The target was a type II toxin-antitoxin system RelE/ParE family toxin from Caulobacteraceae.

Target sequence (residues cited without a prefix): MRRLDITARARRDTAAALRDSLRNFGPVAVDRYILLIEQAYADLCADPERPGARPDPEISPDLRLYPLRLSRMRVPPEDRVGRPRHIVAFRFDGATVRIVRLLHDGMDLPRRLG

Starting antibody Fv (heavy chain H: and light chain L:, each numbered sequentially): VH: EVQLVESGGGLVQPGGSLRLSCAASGFRFKISYMSWVRQAPGKGLEWVSVINSRRITNYADSVKGRFTISRHNSKNTLYLQMNSLRAEDTAVYYCARISVSERVWGQGTTVTVSS VL: DIVMTQSPSFLSASVGDRVTITCRASQGIDDMLAWYQQKPGKAPKLLIYAADYLSSGVPSRFSGSGSGTEFTLTISSLQPEDFATYYCQQDDIFSISTFGQGTKLEIK

All the structures, and every gain, loss or tie in binding, were computed rather than measured.

Compared with the starting antibody, the design carrying H:R28K showed a predicted loss of affinity. In CDR-H1, H:R28 had formed a salt bridge with target D79, whereas the lysine variant could not be placed reliably on the target. Lysine preserves the positive charge, so the contacts offered no clear explanation. The starting antibody remained the running best.

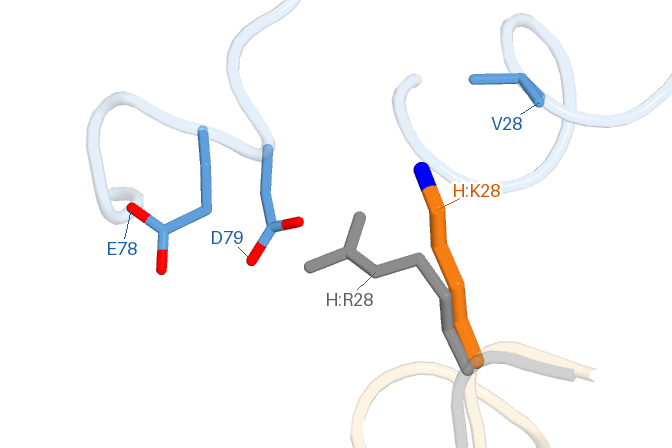
H:R28K near target V28, E78 and D79, with the variant laid onto the earlier pose, the old side chain in gray, the new one in orange and target residues in blue. The close-ups each come from a single predicted structure, whose polar contacts are dashed; the text counts only contacts that most of the models share.

Once H:R28K+H:I56F+H:V100F was introduced, the binder was predicted to grip the target more tightly, and this design became the running best. H:K28 now formed salt bridges with both E78 and D79. In CDR-H2, where H:I56 had made no consistent contact, H:F56 lay against M1, L4, A42 and C45. In CDR-H3, H:V100 had touched only V30, but H:F100 reached L18, L22, V30 and I34 and made a backbone hydrogen bond with target D31. L:F94 also picked up I37.

The larger rings plausibly covered hydrophobic surface that the smaller side chains could not reach. Since the lysine had fared badly alone, the phenylalanines were the likelier contributors, though their shares could not be separated.

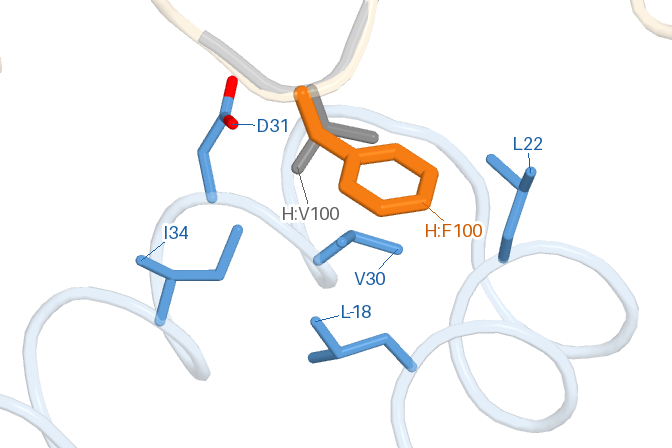
H:V100F among target L18, L22, V30, D31 and I34, with the old binder laid onto the new pose.

For L:Y53R, the prediction was that binding held. This CDR-L2 residue rested on target L22 as either tyrosine or arginine, suggesting that arginine's aliphatic stem could stand in for the ring. The tyrosine was kept.

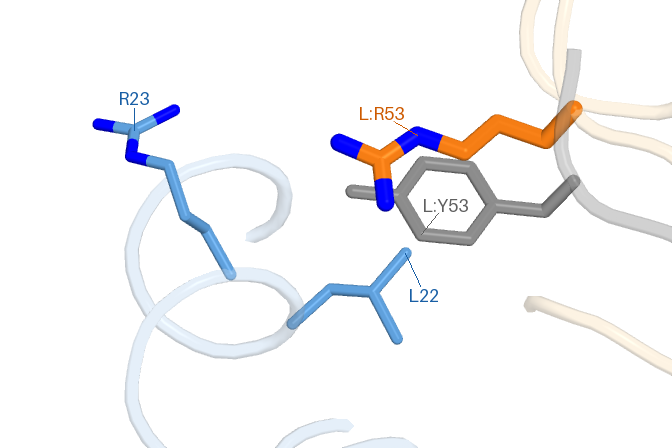
L:Y53R beside target L22 and R23.

Relative to the running best, the design with H:I31V showed essentially no change in computed affinity. Valine, one carbon smaller, still met target L35 from CDR-H1, apparently preserving the useful hydrophobic contact. Elsewhere L:S95 lost touch with R11 at no evident cost. The substitution was not carried forward.

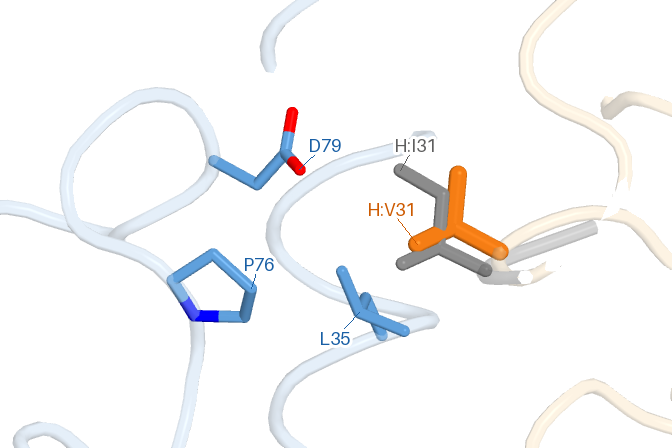
H:I31V near target L35, P76 and D79.

With H:F100N in place, the binder was expected to hold the target far more loosely than the running best did. Phenylalanine had sat among the helical residues L18, L22, V30 and I34, and with asparagine no dependable binding geometry emerged. A small polar amide was probably a poor match for that hydrophobic patch. H:F100 stayed.

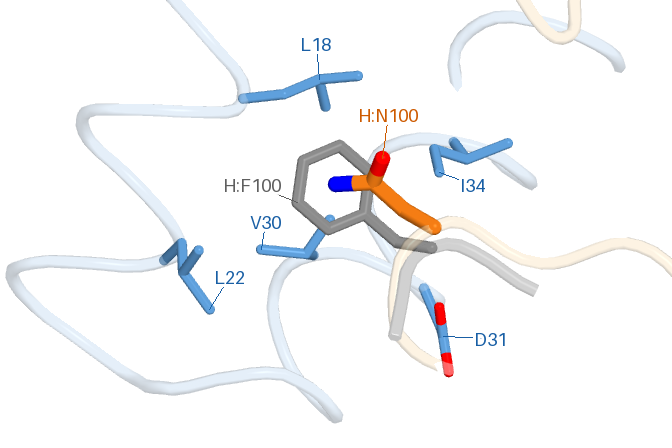
H:F100N with target L18, L22, V30, D31 and I34.

In the case of H:S53G, modelled binding worsened sharply, and the design was dropped. In the running best, this CDR-H2 serine only grazed L35, although it had hydrogen-bonded to E38 in the starting complex. The glycine variant had no trustworthy placement. Loss of the hydroxyl or a more flexible loop might have been responsible, but so faint a contact did not explain so large an effect.

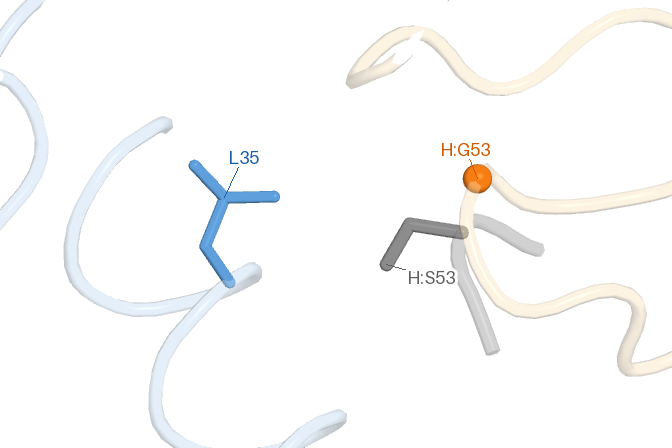
H:S53G next to target L35.

Against the running best, the binder carrying H:R54Q showed a large gain in predicted affinity. The arginine, also in CDR-H2, had leaned only on A42. Glutamine fitted along E38, Q39 and A42 and hydrogen-bonded to Q39, recovering contacts that arginine had made in the starting complex. Meanwhile H:S101 gained P27, and L:S95 drew back from R11. The shorter, neutral side chain may have settled more easily against this helix while still offering a hydrogen-bonding group. This design became the running best.

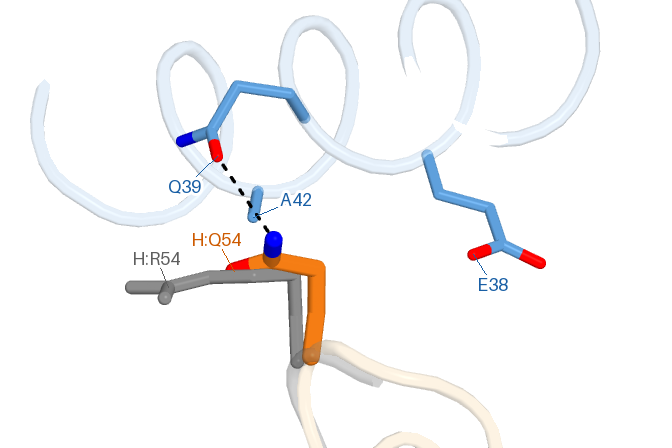
H:R54Q alongside target E38, Q39 and A42.

After L:S95R, the predicted grip was about as tight as that of the running best. The CDR-L3 serine had just brushed target R11. Arginine packed against it but brought like charges together, so repulsion may have cancelled the benefit of the added contact. Serine was retained.

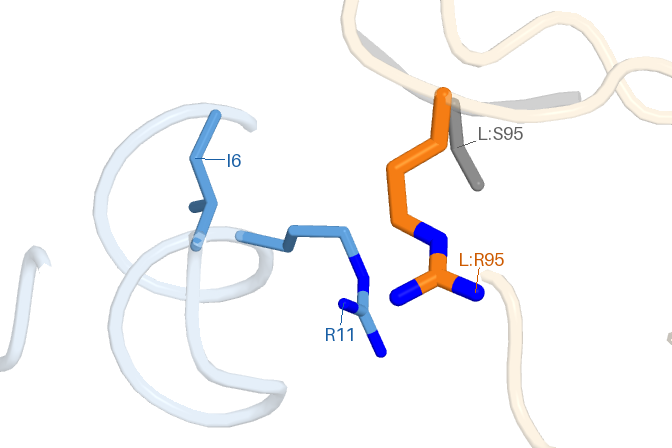
L:S95R near target I6 and R11.

As for H:S101A, computed binding stayed level. Both side chains contacted P27 from CDR-H3, which suggested that the hydroxyl added little against the nonpolar proline ring. The running best was unchanged.

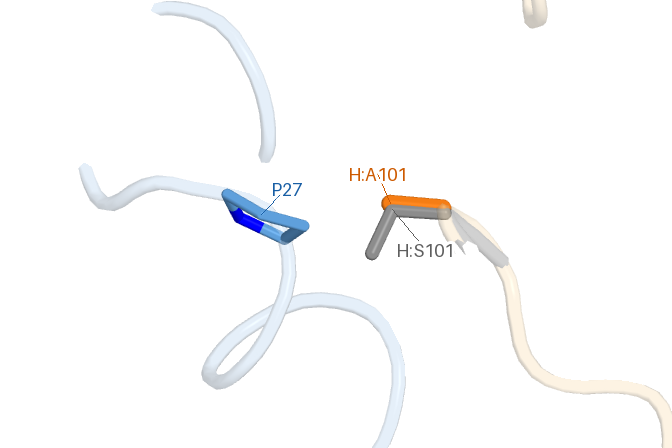
H:S101A beside target P27.

The design bearing H:I31L had much the same predicted affinity as the running best. Leucine kept the L35 contact and extended to P76 without apparent benefit. Taken with the valine result, this pointed to a position tolerant of different aliphatic shapes. Isoleucine remained.

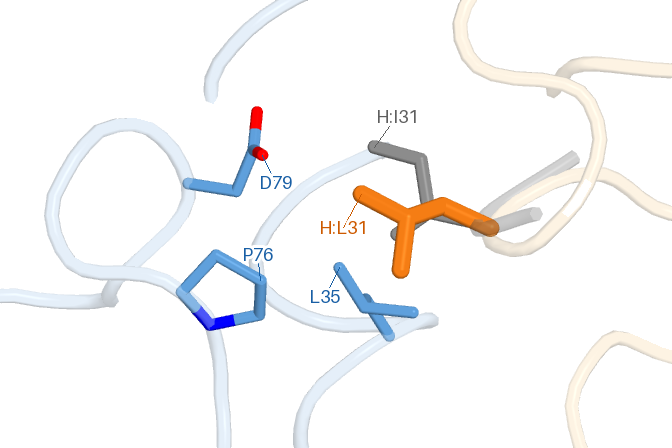
H:I31L with target L35, P76 and D79.

Once H:S53K was made, the modelled grip became far looser. In the running best, H:S53 was now hydrogen-bonded to E38, and lysine gave up that bond for glancing contacts with E38, Q39 and P76. Despite its charge, it formed no salt bridge with the glutamate. With glycine also faring badly, the site seemed to need a small polar side chain, and serine was kept.

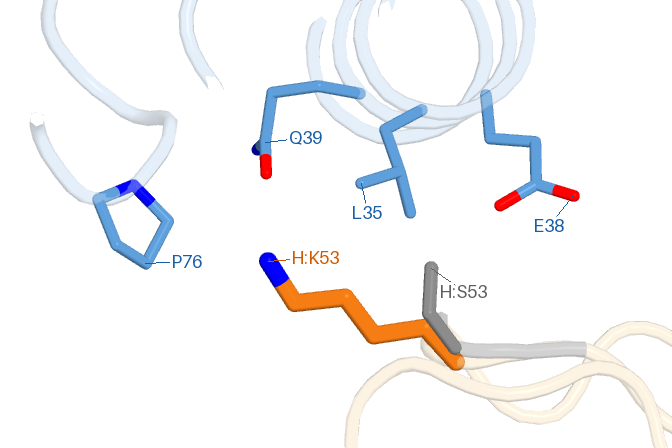
H:S53K among target L35, E38, Q39 and P76.

For H:S99N, binding was predicted to hold steady. Serine and asparagine alike only skimmed target D31, but the neighbouring CDR-H3 contacts shifted. H:F100 traded L22 for P27, while H:S101 gained V28 and a backbone hydrogen bond with target D31. The rearrangement brought no evident net benefit and was not adopted.

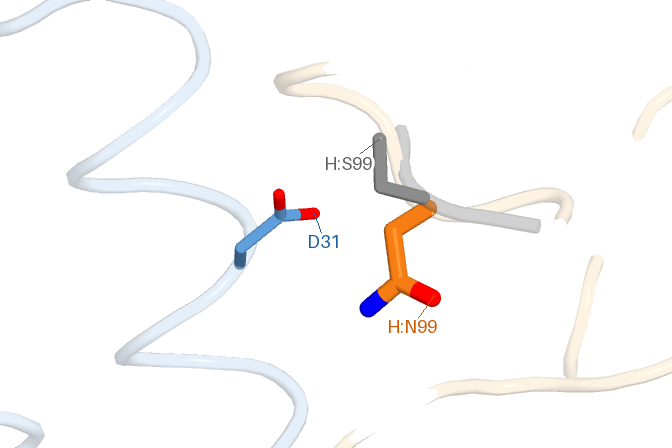
H:S99N next to target D31.

In comparison with the running best, the binder carrying H:Y33R gained predicted affinity. The CDR-H1 tyrosine had lain against E38, and arginine preserved that packing while adding a salt bridge. L:F94 also gained contacts with E38 and Y41. A positive partner probably suited a glutamate so closely surrounded by the antibody, and unlike lysine at H:53, this arginine was positioned to pair with it. The design became the running best.

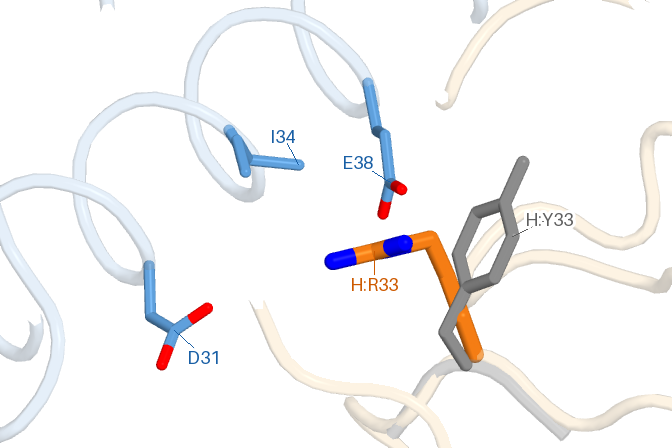
H:Y33R near target D31, I34 and E38.

With L:D30E introduced, the binder was expected to grip about as firmly as the running best. The longer acid in CDR-L1 kept the contact with R12 and reached A15, while L:I93 picked up L18. Neither acid formed a salt bridge with R12, and the extra packing seemed to count for little. Aspartate stayed.

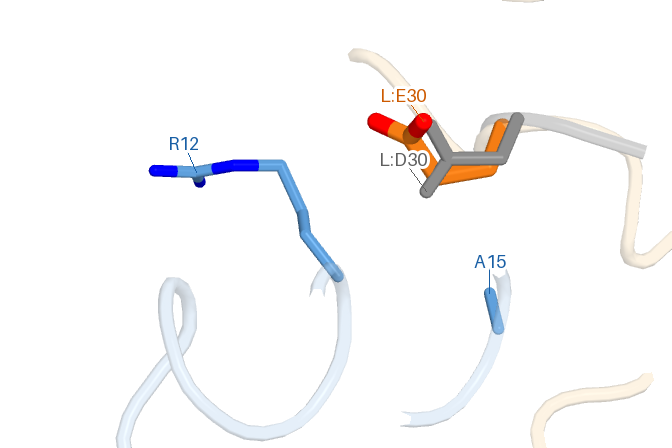
L:D30E beside target R12 and A15.

When it came to H:F100H, predicted binding held. Histidine kept L18, V30, I34 and the backbone hydrogen bond with target D31, but lost L22, and H:R33 lost its packing against E38. Set beside the asparagine result, this suggested that a flat aromatic ring filling the site mattered more than strict hydrophobicity. Phenylalanine was retained.

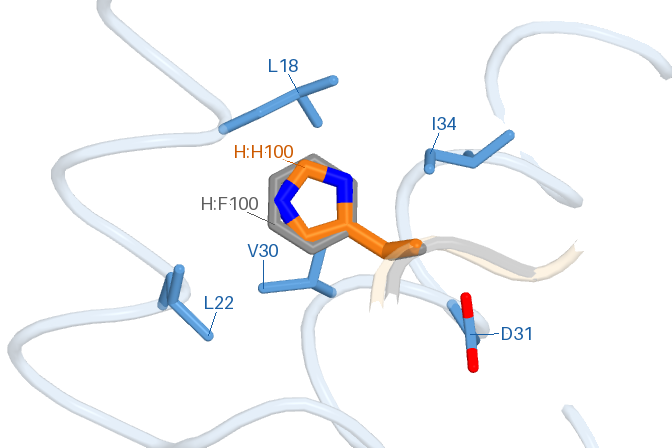
H:F100H among target L18, L22, V30, D31 and I34.

The best design overall was H:R28K+H:Y33R+H:R54Q+H:I56F+H:V100F, with the light chain unchanged. It was predicted to bind far better than the starting antibody, through a confidently modelled interface.

Final sequence: VH: EVQLVESGGGLVQPGGSLRLSCAASGFKFKISRMSWVRQAPGKGLEWVSVINSQRFTNYADSVKGRFTISRHNSKNTLYLQMNSLRAEDTAVYYCARISFSERVWGQGTTVTVSS VL: DIVMTQSPSFLSASVGDRVTITCRASQGIDDMLAWYQQKPGKAPKLLIYAADYLSSGVPSRFSGSGSGTEFTLTISSLQPEDFATYYCQQDDIFSISTFGQGTKLEIK

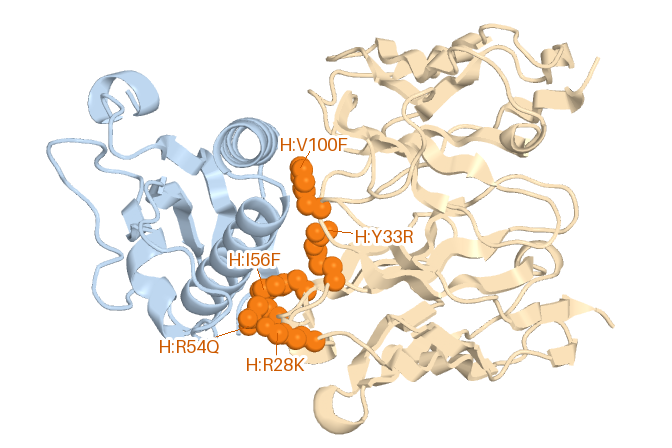
The whole final complex, with the target in pale blue, the binder in pale orange and the side chains that differ from the start as orange spheres.

Taken together, the predictions favored aromatic rings on the target's hydrophobic patches and well-fitted polar groups around E38 and Q39. Phenylalanine or histidine suited H:100, against L18, V30 and I34. H:F56 covered M1, L4, A42 and C45, though it was never tested alone. The polar site preferred arginine at H:33 to pair with E38, serine at H:53 to hydrogen-bond to it, and glutamine at H:54 to engage Q39. Around these, a basic residue at H:28 faced E78 and D79, and isoleucine, valine or leucine served at H:31.

The light chain supplied acids opposite R11 and R19 and broad packing through L:F94, none of them tested by substitution. The changes tried at L:30, L:53, L:95, H:99 and H:101 made little predicted difference, even when they added contacts. The predictions argued against H:R28K on its own and, most strongly, against asparagine at H:100 and glycine or lysine at H:53.